# Side-chain substitutions in a nanobody against cobalamin adenosyltransferase

The target is cobalamin adenosyltransferase from Pseudomonadota: MATLSLTDARARIDRAIAAAEALNVACSIAVVGPTGDLVSFVRQDTAMSGSAELAINKAFTAQIFNTRTDALATLAQPGAELFGIQHSHGGRIVVFGGGVPIRFEGETIGAIGVSGGSVAEDVAIAEAGAVQMLGRSRTG

The starting nanobody, numbered sequentially along its chain: QLQLVESGGGLVQAGGSMRLSCAASRNIAKLVMGWHRQAPGKQRELVAKILFDKPYYADSVKGRFTISRDNTKNTVYLQMNSLKVEDTAVYYCAALDTSEGLVYWGQGTQVTVSS

The two are predicted to dock like this:
């Protein structure tokens, strides 16, 4: 079973920070491992205090459901099949974008969660941190 | 990788217009593109960005500046109208490739607005 090291989690957070800076967004960024347990967390200066727990819960949600949190949004609408899922797991389930699984060779090894900007900005930042890094192109 | 080259800067009188271009070395259709600026003694600030085909603008330029792109030319534009002395800065093009998790910056182009 592949695992997500602290070194890998920190590199992913660094990529997400760079993306947040390019978008001019101050956010919180969380990475969880295969069990949904927190591995690493940062809160950028001026990120709203509410962003911290939300970023952690987005990462948790993406890992334990093995899906992007924006994908859950449509299923969790009033009248949809999973309406109310946000009350599961002690209320930790987030049903809007900003949580993205981290995959390695087709397997989910963790997830990243981002909160602080608009939902679209949070998603873009999370995607930047979630890319598969093994086999990535060399600079130049 | 991705190279970004800004052009179109120079000297312009207040109230005038100028268009900046940012030529990319590869396809930009799926990239998040933006313009930032840095005035002397100030921190770099976002001017405009295109995120998922929607433009966003800093309050200081809203209504005066327009960001656009031409994917067939791999080029992003910043149309700057009603220029003010306060718009004087080096303008940088930025690209975020979310599929690679990488951010790229151009070297910048000087815009000077004279009174």
């Amino acid at each position: 079973m592949a695992t997500l090291s602290l070194t890998d989690a920190r590199a992913r957070i660094d990529r997400a920070i760079a993306a947040a800076e390019a978008l001019n967004v101050a956010c919180s960024i969380a990475v969880v491992g295969p069990t949904g347990d927190l591995v690493s967390f940062v809160r950028q200066d001026t990120a709203m205090s509410g962003s911290a727990e939300l970023a952690i819960n987005k990462a948790f949600t993406a890992q334990i459901f093995n899906t992007r949190t924006d994908a859950l949004a449509t299923l969790a609408q009033p009248g949809a099949e999973l309406f109310g899922i946000q009350h599961s797991h002690g209320g930790r389930i987030v049903v809007f974008g900003g949580g993205v699984p981290i995959r390695f060779e087709g397997e989910t090894i963790g997830a990243i969660g981002v909160s602080g900007g608009s939902v679209a900005e949070d998603v873009a930042i999370a995607e930047a941190g979630a890319v598969q890094m093994l086999g990535r192109s060399r600079t130049g | 990788q991705l190279q970004l080259v800004e052009s179109g800067g120079g000297l312009v009188q207040a109230g005038g217009s100028m268009r900046l271009s940012c030529a990319a070395s590869r396809n930009i259709a799926k990239l998040v593109m933006g313009w930032h600026r840095q005035a002397p003694g100030k921190q770099r600030e976002l001017v405009a960005k295109i995120l998922f085909d929607k433009p966003y603008y800093a309050d200081s330029v809203k209504g005066r500046f327009t960001i656009s792109r031409d994917n067939t030319k791999n080029t992003v534009y910043l149309q700057m109208n009603s220029l003010k002395v306060e718009d004087t800065a080096v303008y940088y093009c930025a690209a975020l490739d979310t599929s690679e998790g990488l951010v790229y910056w151009g070297q910048g182009t000087q815009v000077t607005v004279s009174s």

Every structure and binding outcome here comes from computation, and nothing has been measured.

## Leu51Glu and Val103Ala

Do Leu51Glu and Val103Ala compromise binding relative to the starting design, our reference? Yes, predicted binding falls sharply. In the reference, Leu51 of CDR2 rests against target Ala120 and Glu121, while Val103 of CDR3 covers target Ala18 and Ala22. The variant cannot be placed reliably. Repulsion from Glu121 or lost nonpolar contact could each contribute.

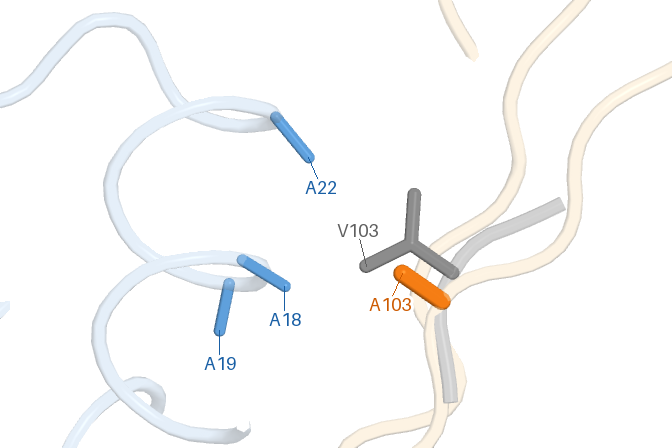
Val103Ala, with the old side chain gray, the new one orange, and target Ala18, Ala19 and Ala22 blue. Only one of the repeated predictions is pictured each time, with dashes for its possible hydrogen bonds; some don't hold up in repeat predictions, and the text doesn't count them.

## Leu51Tyr

Does Leu51Tyr reduce how well the binder holds on? Yes, the modelled hold is much weaker. Leucine's fit against target Ala120 and Glu121 gives way to an uncertain docking, suggesting that a rigid aromatic ring is too bulky for this patch of helix.

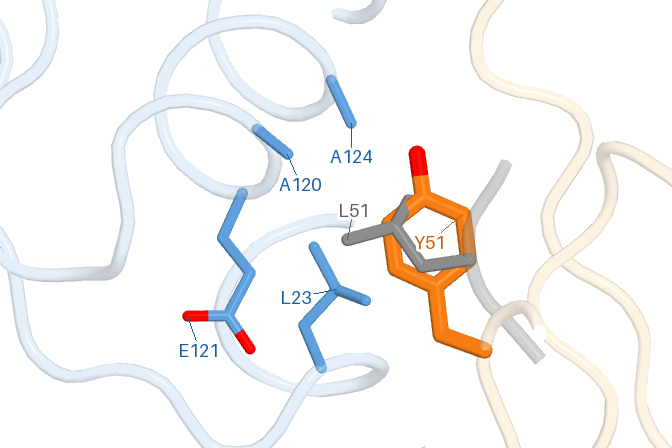
Leu51Tyr with target Leu23, Ala120, Glu121 and Ala124.

## Leu102Phe

If you tried Leu102Phe, what would you anticipate? The prediction is a large decline. This CDR3 leucine only grazes target Arg15, yet with phenylalanine the binder has no convincing position. So slight a contact does not explain the loss.

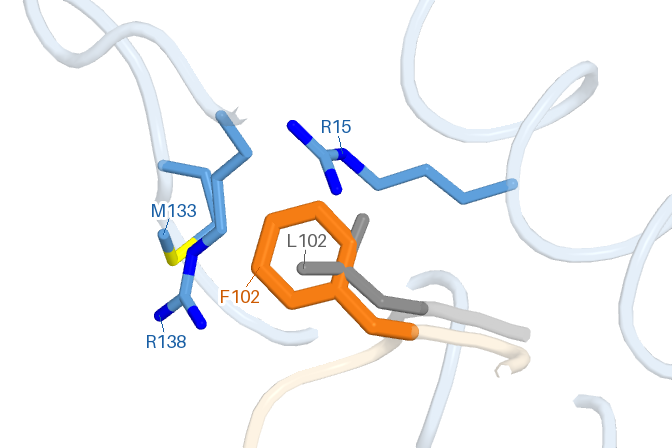
Leu102Phe with target Arg15, Met133 and Arg138.

## Lys49Val

Does Lys49Val compromise binding relative to the reference? Yes, severely, according to the prediction. Lys49 in CDR2 lies against target Leu23, hydrogen-bonds to its backbone and forms a salt bridge with target Glu121. A short, uncharged valine can supply neither polar interaction, which probably explains why no dependable complex emerges.

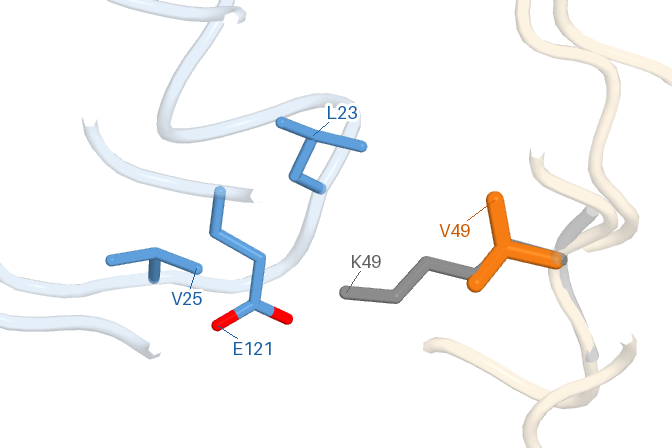
Lys49Val, overlaid on the reference pose, with target Leu23, Val25 and Glu121.

## Gly101Asp

Does Gly101Asp loosen the binder's hold? Yes, the computed hold is greatly reduced. Gly101 in CDR3 makes a backbone hydrogen bond to target Arg15, whereas the variant's contacts are unresolved. Glycine permits tight approaches and unusual backbone angles, and a side chain may interfere with either.

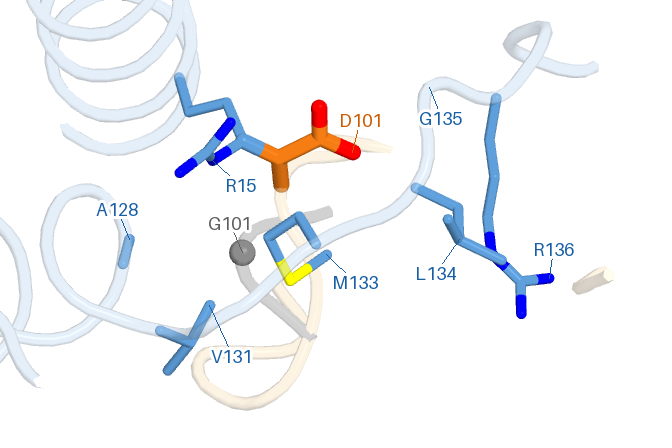
Gly101Asp with target residues including Arg15, Ala128 and Val131.

## Ser99Leu and Gly101Tyr

What would you expect from pairing Ser99Leu with Gly101Tyr? A steep decline is predicted. In the reference's CDR3, Ser99 brushes target Val131 and Gly101 bonds to target Arg15. With both enlarged, the binder finds no clear seat. Crowding is plausible, but we cannot assign it to one substitution.

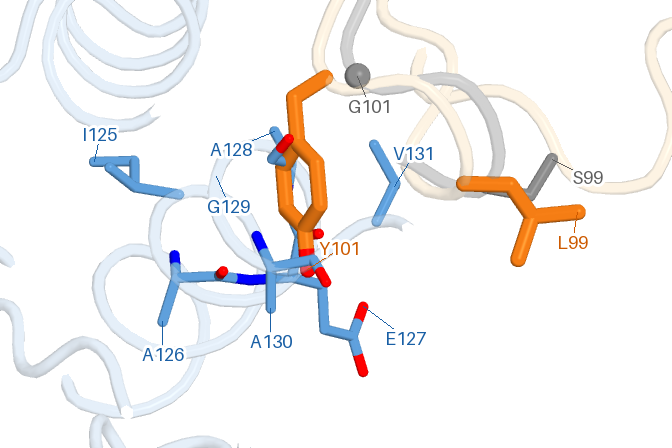
Ser99Leu and Gly101Tyr, overlaid on the reference pose, with target Ile125 through Val131.

## Leu51Arg and Glu100Tyr

Do Leu51Arg and Glu100Tyr compromise binding? Yes, the predicted loss is large. Leu51 meets target Ala120 and Glu121, and the backbone of Glu100 in CDR3 hydrogen-bonds to target Arg15. Arginine might in principle pair with Glu121, but the variant yields no trustworthy arrangement. Either substitution could be responsible.

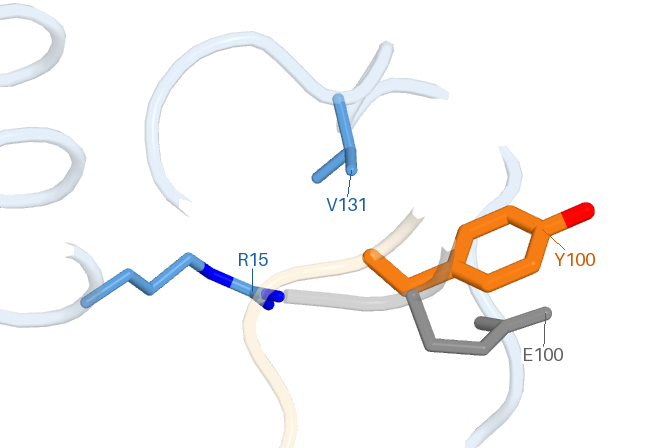
Glu100Tyr, overlaid on the reference pose, with target Arg15 and Val131.

## Val32Ile

Does Val32Ile reduce the binder's hold? No, the modelled hold becomes firmer. Valine in CDR1 just reaches target Leu23, while isoleucine keeps that light contact and adds another with target Ala124. Its extra carbon may help fill the space between these nonpolar residues. This variant becomes the reference.

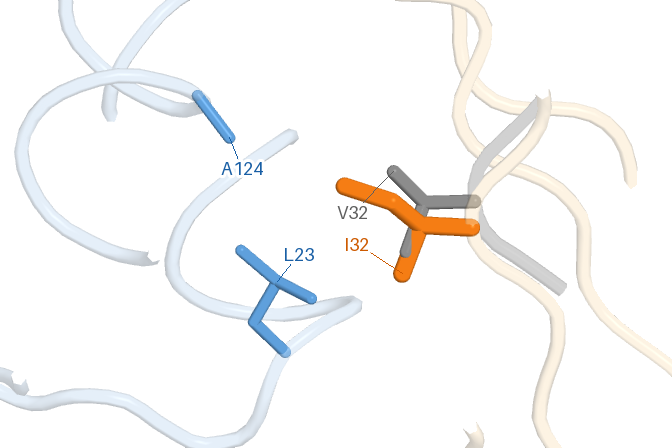
Val32Ile with target Leu23 and Ala124.

## Gly101Asp and Leu102Val

If you combined Gly101Asp with Leu102Val, what would follow? Predicted binding drops heavily. In the current reference, Gly101 skims target Arg15, Ala128 and Val131, and Leu102 has no consistent partner. The variant's placement is uncertain. Aspartate alone was already damaging, so it is the likelier cause.

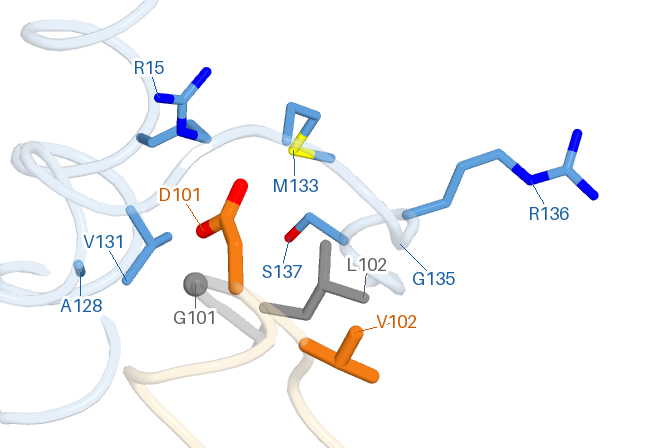
Gly101Asp and Leu102Val with target residues including Arg15, Ala128 and Val131.

## Leu51Met

Does Leu51Met compromise binding relative to the reference? No, it is a predicted improvement. Methionine lies against target Ala120 and Glu121 just as leucine does, so the partners alone do not explain the gain. A flexible, unbranched chain may follow the helix surface better than leucine or tyrosine. Met51 joins Ile32 in the reference.

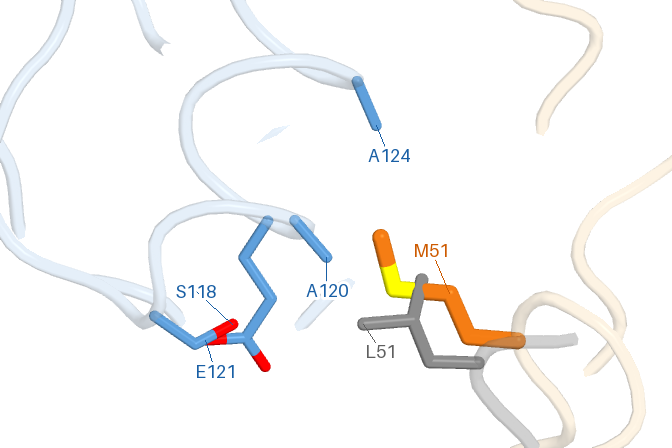
Leu51Met with target Ser118, Ala120, Glu121 and Ala124.

## Met51Glu and Thr98Leu

Do Met51Glu and Thr98Leu weaken the hold? Yes, the computed hold is far weaker. Met51 covers target Ala120 and Glu121, and Thr98 in CDR3 sits against target Ala124, but the variant has no reliable interface. Glutamate again suggests charge repulsion, although it is never tested alone and leucine could also crowd the helix.

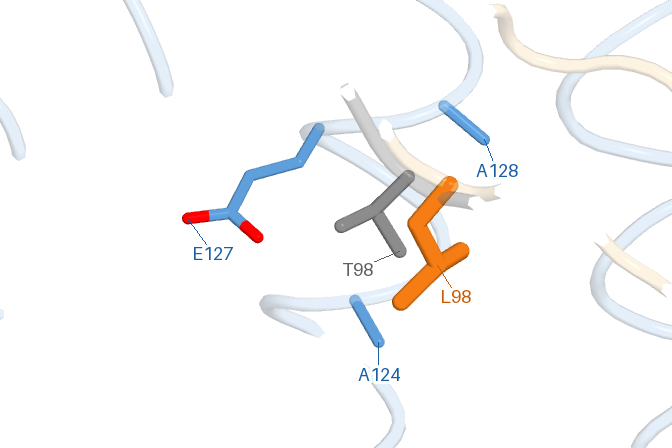
Thr98Leu with target Ala124, Glu127 and Ala128.

## Tyr56Thr

What outcome would you anticipate for Tyr56Thr? Essentially no change is predicted. Neither side chain at this CDR2 position keeps contact with the target, so removing the ring appears to cost little. The reference retains Tyr56.

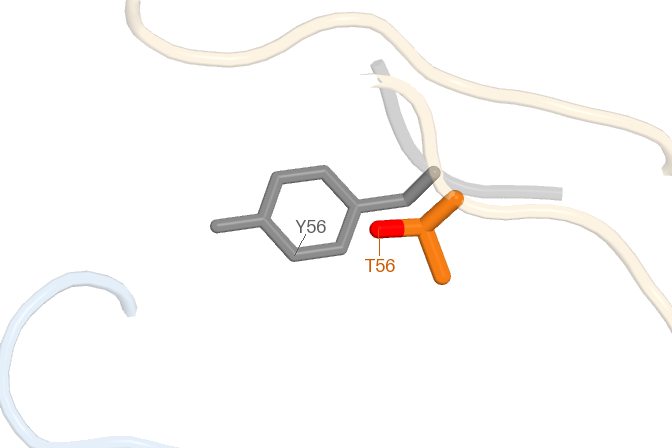
Tyr56Thr, with no target residue near enough to draw.

## Gly101Arg

Does Gly101Arg compromise binding? Yes, predicted binding is far worse. Glycine lightly meets target Arg15, Ala128 and Val131, while arginine leaves the docking in doubt. With both acidic and basic replacements faring badly, limited room or backbone geometry is a better explanation than the sign of the charge.

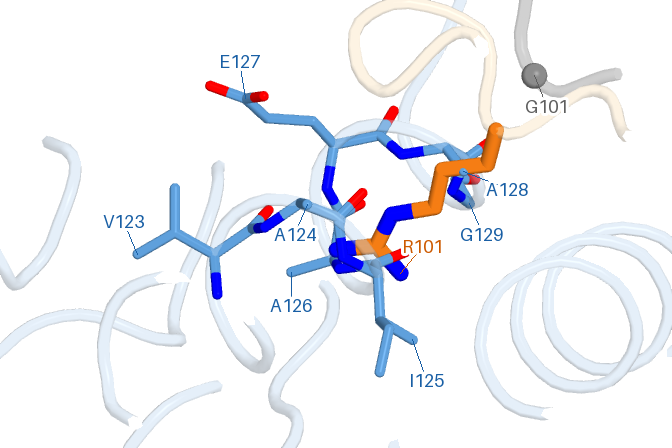
Gly101Arg, overlaid on the reference pose, with target Val123 through Gly129.

## Leu96Trp

Does Leu96Trp reduce how well the binder holds on? Yes, the expected hold is much reduced. Leu96 in CDR3 nestles against target Ala19 and Leu23, and the tryptophan variant has no well-defined fit. Tryptophan is also hydrophobic, but its double ring probably exceeds the available space.

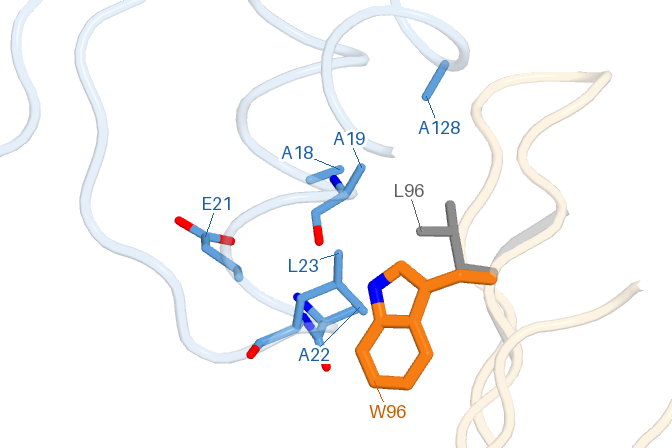
Leu96Trp, overlaid on the reference pose, with target residues including Ala19, Ala22 and Leu23.

## Lys49Phe

If you tried Lys49Phe, what would happen? The prediction is a major decline, with no credible bound arrangement. Phenylalanine could offer target Leu23 a nonpolar surface, but cannot replace lysine's hydrogen bond to that backbone or its salt bridge to target Glu121. Together with the valine result, this points to the importance of lysine's charged tip.

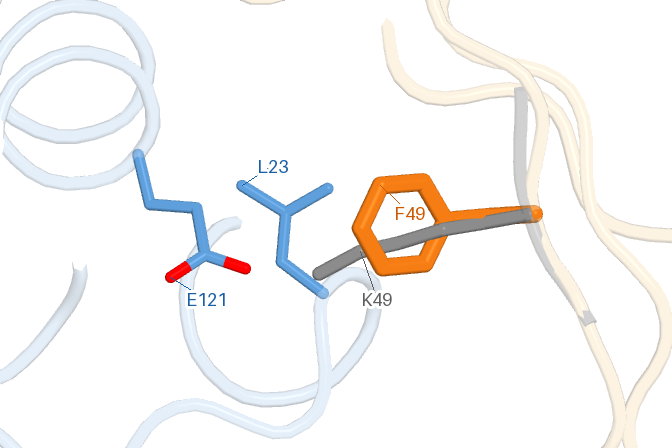
Lys49Phe, overlaid on the reference pose, with target Leu23 and Glu121.

## Tyr56Thr and Asp97Ser

Do Tyr56Thr and Asp97Ser compromise binding relative to the reference? No, predicted binding improves, and both are kept. Neither position steadily contacts the target before or after. Because Tyr56Thr alone makes little difference, the gain probably comes from Asp97Ser in CDR3, by itself or in combination. The contacts offer no explanation, though an effect on loop shape is possible.

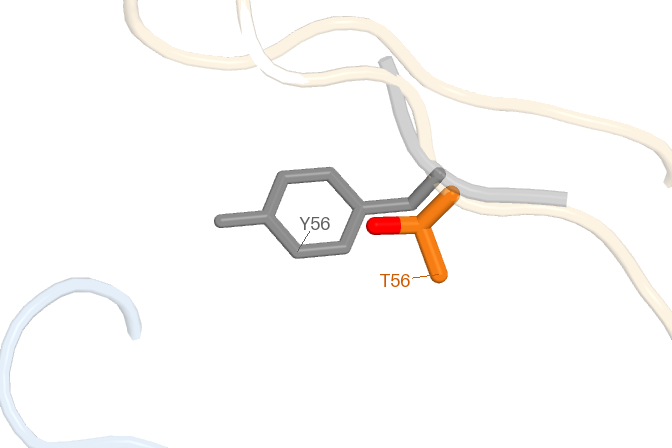
Tyr56Thr, with no target residue close enough to appear.

## Val32Ile, Leu51Met, Tyr56Thr and Asp97Ser together

The best design overall carries these four substitutions. Its interface is confidently modelled, and its predicted binding is far better than that of the starting design.

Its sequence: QLQLVESGGGLVQAGGSMRLSCAASRNIAKLIMGWHRQAPGKQRELVAKIMFDKPTYADSVKGRFTISRDNTKNTVYLQMNSLKVEDTAVYYCAALSTSEGLVYWGQGTQVTVSS

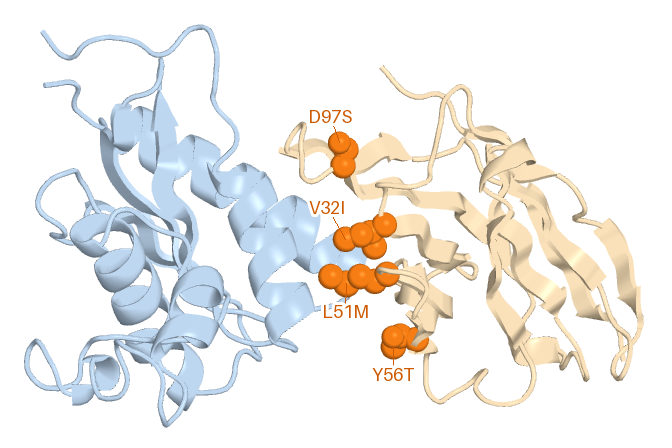
The whole final complex, with the target pale blue, the binder pale orange and side chains that differ from the start as orange spheres.

What, then, does this target want from a binder? The predictions favor moderately sized nonpolar side chains against its alanine-rich helices: binder Ile32 against target Leu23, Leu96 against Ala19 and Leu23, Val103 against Ala18 and Ala22, and Met51 against Ala120 and Glu121. The binder's framework adds Leu46 beside target Asn24.

They also favor polar anchors, especially binder Lys49, which links the target's Leu23 backbone to Glu121. In the final model, binder His36 hydrogen-bonds to the backbone of target Ala22, binder Thr98 to target Glu127, and the backbone of binder Glu100 to target Arg15.

Within the binder, the predictions argue against aromatic replacements at 51, 96 and 102, nonpolar replacements at 49, and giving up glycine at 101. Charge at 51 also looks unfavorable, although that evidence comes only from paired substitutions.